Mutating a minibinder against a Nostoc Fic family protein

The starting design is a 64-residue, three-helix minibinder lying against a largely helical face of a Fic family protein from an unclassified Nostoc.

Target, possibly one domain of the protein: MTNTQFTVGEGGRWKSVDNEISETYPDGRKVVRFQPVPAYATPDAMQRLHEQFNRLFESEEIEPLLLIPTYILDFLCIHPFSDGNGRMARLLTLLLLYKADYEVGRFISLERIVERTKEISRRRP

Starting design: MERITEKEVKEAKEKIEEKMGFTPLNEAFWEKVIELVKKYKNGEISKDELAILVLRLLFEFIDQ

Binder helix 1 sits by target L56, I62 and L66, and helix 2 crosses P69, T70 and L73. Helix 3 runs from target L65 past T93 to R90. All structures and binding changes here come from a computer model judging predicted interfaces, with nothing measured. Mutations are always in the binder, and each design is compared with the working design, the best one so far.

1. I16K and L58R replace two nonpolar residues: I16 in helix 1 touches target I62, L67 and T70, and L58 in helix 3 touches target P69, I72, L73 and T93. The design is predicted to bind far worse. No reliable pose emerges, plausibly because both charges would land on greasy surfaces.

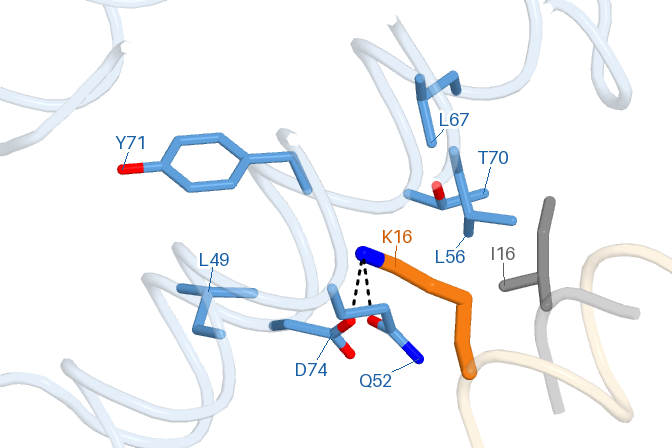
I16K near target L67, T70 and Y71, with the old side chain gray, the new one orange and target residues blue. Each close-up shows one of several predicted models, with close polar atoms joined by dashes; the text follows the consensus of the predictions, so the two can differ.

2. E8M changes a helix 1 residue that grazes target L66, and P24N changes one in helix 2 with no lasting target contact. The pair is predicted to be harmless but brings no gain, so it is dropped. M8 reaches target E63, N24 stays unengaged, and binder K19 loses target L56. Both positions seem peripheral.

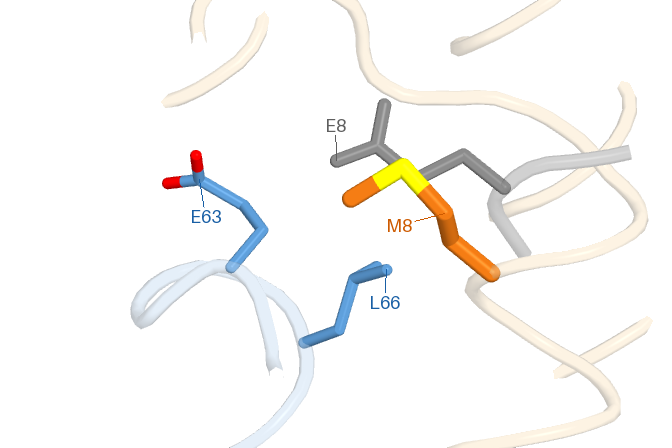
E8M with target E63 and L66.

3. F22P, I52F and L58A come together. Loop residue F22 skims target D74 and I78, I52 in helix 3 rests on L110, and L58 fills the patch around target I72. The modelled interaction gets weaker. P22 has no consistent partner, F52 keeps target L110, and A58 only brushes P69. Alanine leaving that patch unfilled is a likely cause, though it isn't isolated.

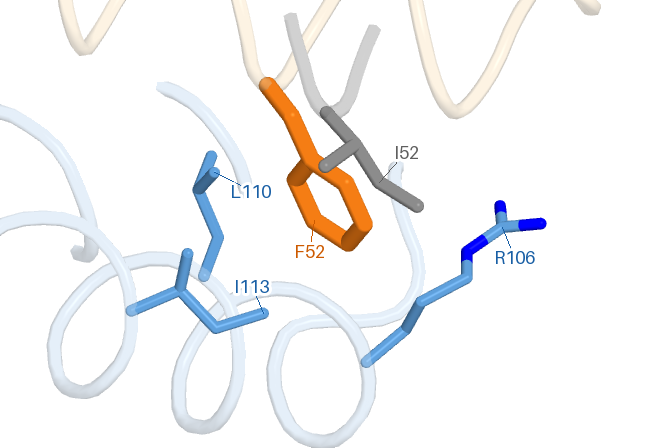
I52F with target R106, L110 and I113.

4. I4E, I16V and F59L alter the N-terminal loop contact with target E63, the helix 1 contact around L67, and the helix 3 contact with R90, T93 and E111. They are expected to reduce affinity, and the model finds no convincing placement. An acid beside target E63 could be repelled, while the smaller side chains may cover too little.

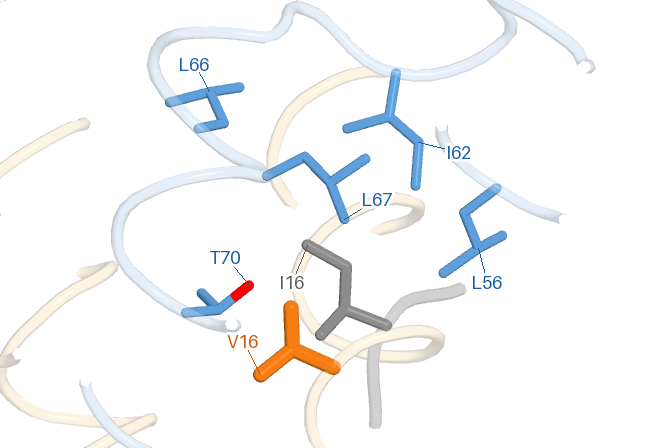
I16V laid onto the earlier pose, near target I62, L67 and T70.

5. L55F and L58E sit a turn apart in helix 3, where L55 meets target T93, L97 and F107, and L58 meets the I72 patch. The combination is predicted to be harmful. F55 trades target F107 for L65, I68 and P69. E58 hydrogen-bonds to target T93 but loses L73, and that bond probably cannot repay the cost of burying a charge.

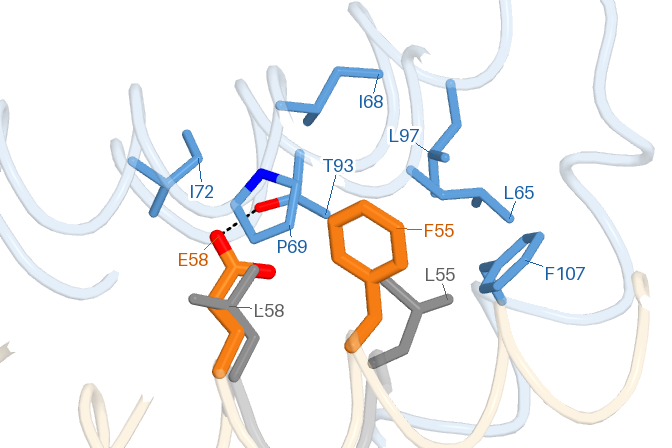
L55F and L58E among target L65, P69, I72, T93 and L97.

6. R56F changes a helix 3 residue with no regular partner, while F59L replaces the ring against target R90, T93 and E111. The design is predicted to bind worse. F56 finds target I113, but L59 keeps only R90. As in design 4, leucine may be too small to span this site.

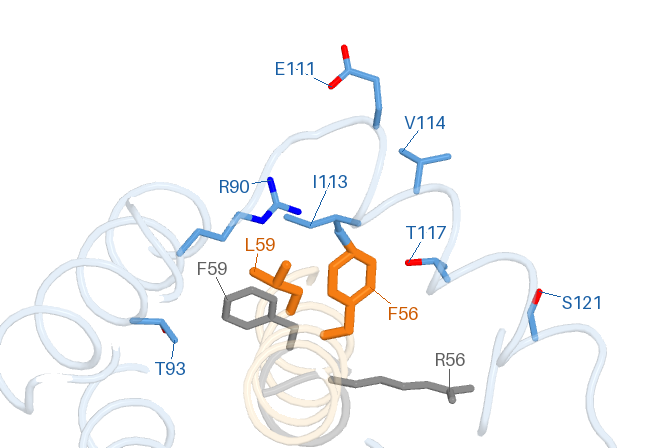
F59L and R56F near target R90, T93, E111 and I113.

7. K19V replaces a helix 1 lysine lying on target L56, and D63N neutralizes an aspartate salt-bridged to target R90 and K118. The modelled interaction gets stronger, and this becomes the working design. V19 nestles against target Q52, R55 and L56, its backbone hydrogen-bonding to Q52, while N63 hydrogen-bonds to R90. Binder N26 and W30 gain hydrogen bonds to target D74 and T70. Closer seating of helix 1 may outweigh the lost salt bridges, but neither mutation is tried alone.

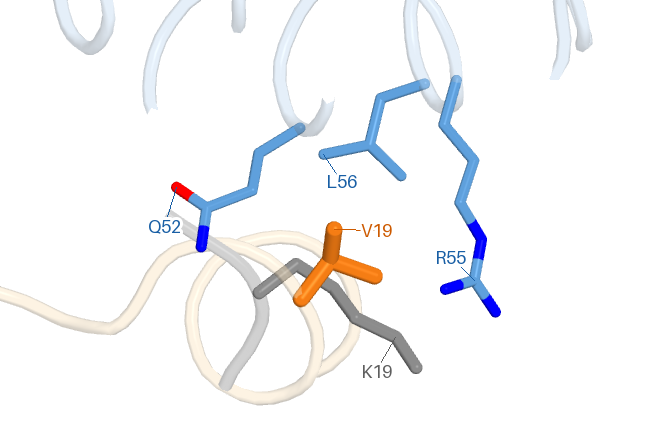
K19V with target Q52, R55 and L56.

8. V9W, M20H and V54M enlarge two valines and swap a methionine. In helix 1, V9 grazes target L66 and M20 lies on Q52 and L56. V54 in helix 3 skims target L65 and P69. The set is predicted to be very damaging and gives no trustworthy pose. Crowding could be responsible, as could a polar ring replacing the flexible methionine.

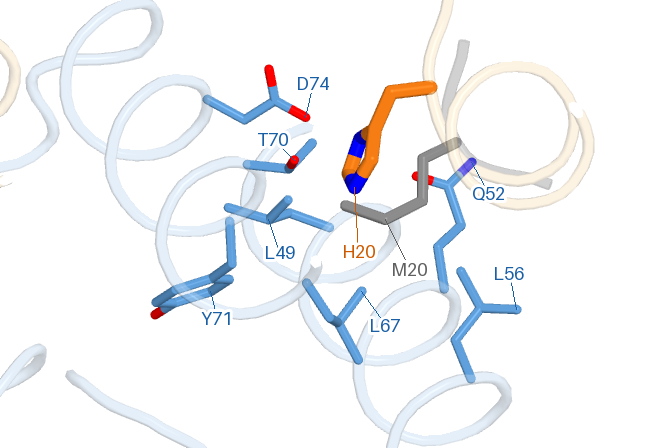
M20H laid onto the earlier pose, near target Q52, L56 and Y71.

9. I4F changes the loop residue now just brushing target E63, and L25K changes a helix 2 residue on target L73. Together they are expected to enhance affinity, and both join the working design. F4 spreads over target E63, L65 and L66, while K25 keeps L73, presumably through its aliphatic stem. Binder K47 and A51 also reach target Y102, although W30 loses its hydrogen bond. Broader coverage by the ring is a plausible contributor.

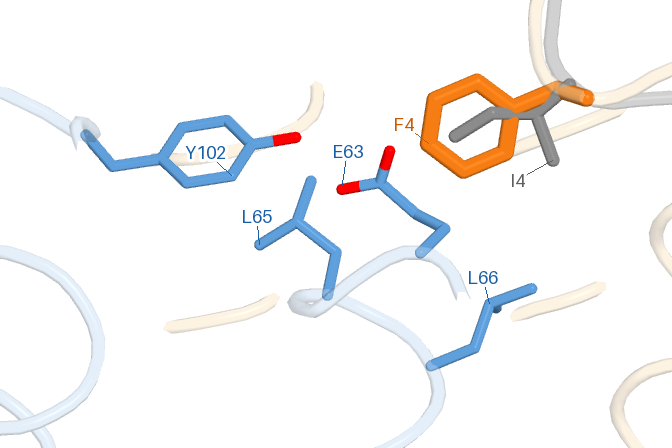
I4F with target E63, L65, L66 and Y102.

10. L58N and I62N put amides into helix 3, at the target's I72 patch and where binder I62 contacts target I72, L76, G86, A89 and R90. The design is predicted to bind much worse, with no dependable pose. These mostly nonpolar surfaces likely offer asparagine too little to replace its hydrogen bonds with water.

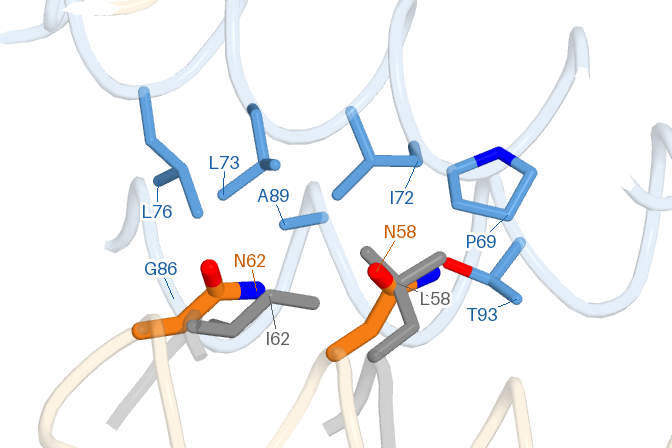
I62N and L58N among target I72, L73, L76, A89 and T93.

11. F4L, E8I and I16N affect the N-terminal end. F4 covers target E63, L65 and L66, E8 grazes E63, and I16 sits on I62, L67 and T70. The modelled interaction gets far weaker. The binder shifts, putting L4 on target E61, I8 on I62 and N16 on C77, and binder K15 loses its salt bridge to E61. Losing the hydrophobic anchor at 16 may let helix 1 slide.

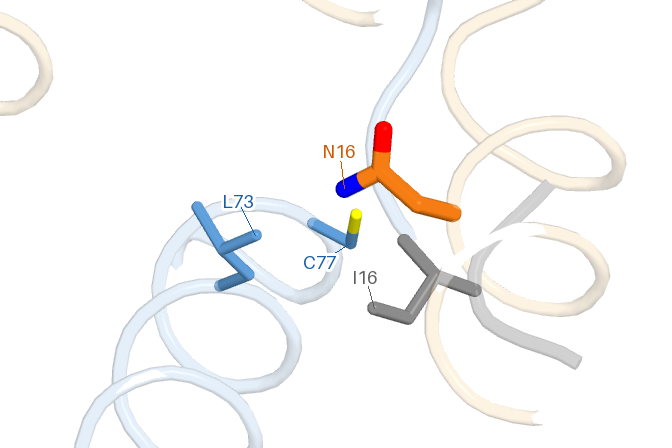
I16N near target L73 and C77, with the old binder laid onto the new pose.

12. F59E replaces the ring now against target R90, T93 and L94, and N63K replaces the amide bonded to R90. The pair is expected to reduce affinity sharply. In a shifted pose, E59 salt-bridges to target R90 but gives up T93 and L94, and K63 holds nothing. An ion pair seems a poor substitute for the ring, and lysine may be repelled by the arginine.

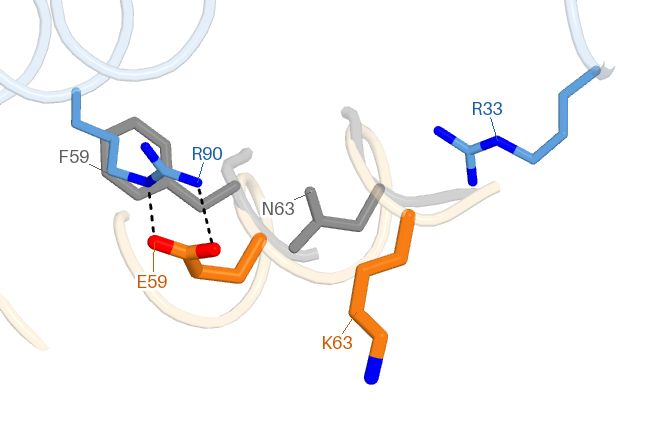
F59E and N63K with target R33 and R90, the old binder laid onto the new pose.

13. R3Q changes a loop residue lightly touching target E63, and A12L enlarges a helix 1 residue just reaching target I62 and L66. The design is predicted to bind far worse, and the model cannot place it reliably. The light contacts don't explain this, though leucine may lack room or the arginine's charge may matter.

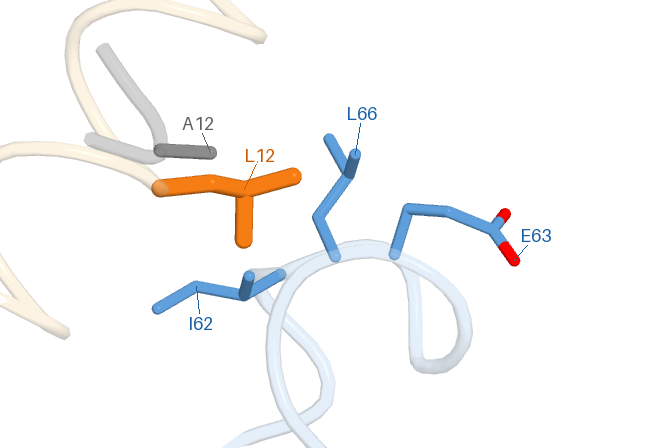
A12L laid onto the earlier pose, beside target I62, E63 and L66.

14. L55I and L58F reshape helix 3, where L55 now meets target T93, L94 and F107, and L58 still occupies the I72 patch. They are predicted to be strongly harmful. I55 touches target T93 and L97, F58 loses T93, and the binder moves, bringing its D48 close to the like-charged target E103. Both replacements are hydrophobic, so shape probably matters here too.

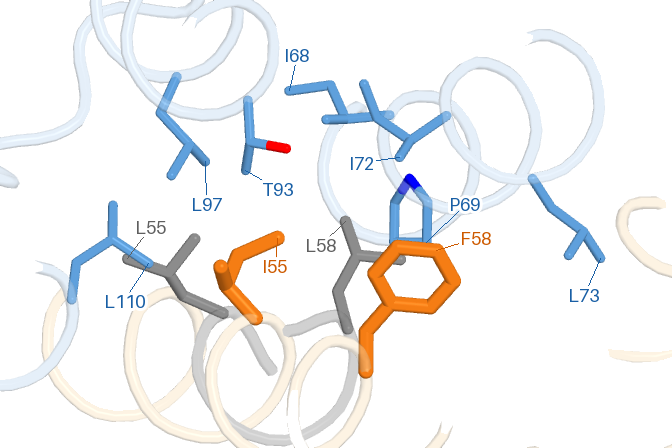
L58F and L55I among target P69, I72, L73, T93 and L97.

15. W30F changes a helix 2 residue on target L66. In helix 3, A51E replaces an alanine against target L65 and Y102, and I52F an isoleucine now against F107. The set is predicted to be advantageous and becomes the working design. F30 keeps target L66, F52 lies on L110, and E51 keeps L65 while salt-bridging to R106. That bridge may help, but I52F also appeared in the unsuccessful design 3, and no single mutation can be credited.

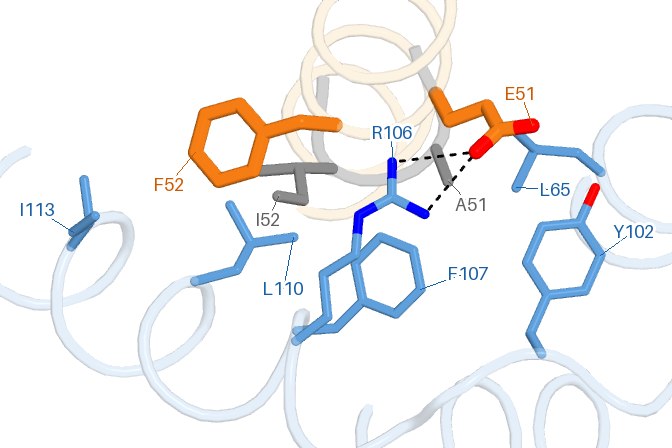
A51E and I52F near target L65, R106, F107 and L110.

16. M20E replaces the methionine on target Q52 and L56, and E51L replaces the glutamate touching target L65 and paired with R106. The modelled interaction gets much weaker, and no credible pose remains. Adding a charge beside target L56 and removing the partner of R106 could each contribute.

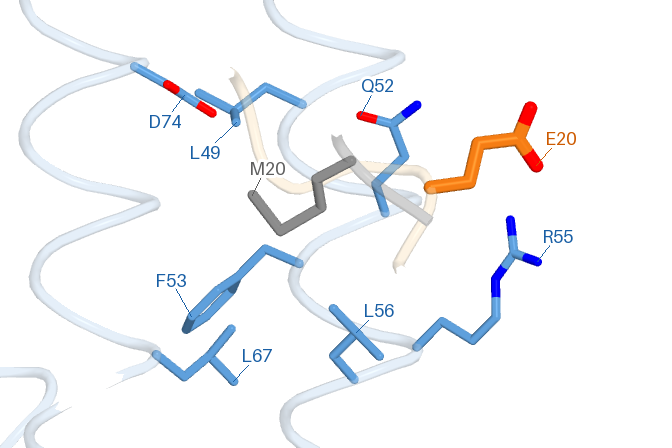
M20E laid onto the earlier pose, near target Q52, R55 and L56.

Design 15 is the best overall, carrying I4F, K19V, L25K, W30F, A51E, I52F and D63N. It is predicted to bind far better than the start, with a confidently modelled interface.

Final design: MERFTEKEVKEAKEKIEEVMGFTPKNEAFFEKVIELVKKYKNGEISKDELEFLVLRLLFEFINQ

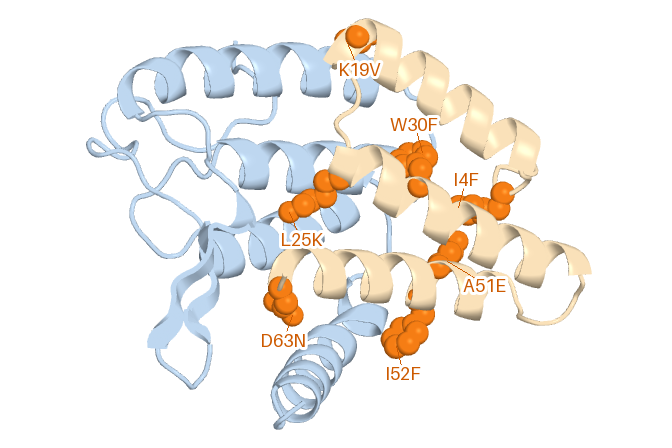
The final complex, with the target pale blue, the binder pale orange and side chains that differ from the start as orange spheres.

The predictions favor a closely fitted hydrophobic core, with the caveat that every mutation came in company. Keep binder L58 against target P69, I72, L73 and T93, since every design with a smaller, larger, polar or charged replacement fared worse. Around it, the model favors L55 on target L97 and F107, an aromatic F59 across R90 and T93, and binder I62 by L76 and A89. Helix 1 seems to need I16 on target L67 and T70, with nonpolar V19 and M20 by L56.

Toward the edges, the favored design has F4 by target L65, F30 on L66 and F52 on L110. Its polar partners are D48 and E51 for target R106, N26 for D74, and N63 for R90. The predictions argue against charges or amides in the core, shrinking binder positions 16 or 59, and, more tentatively, adding bulk at 9, 12 or 54.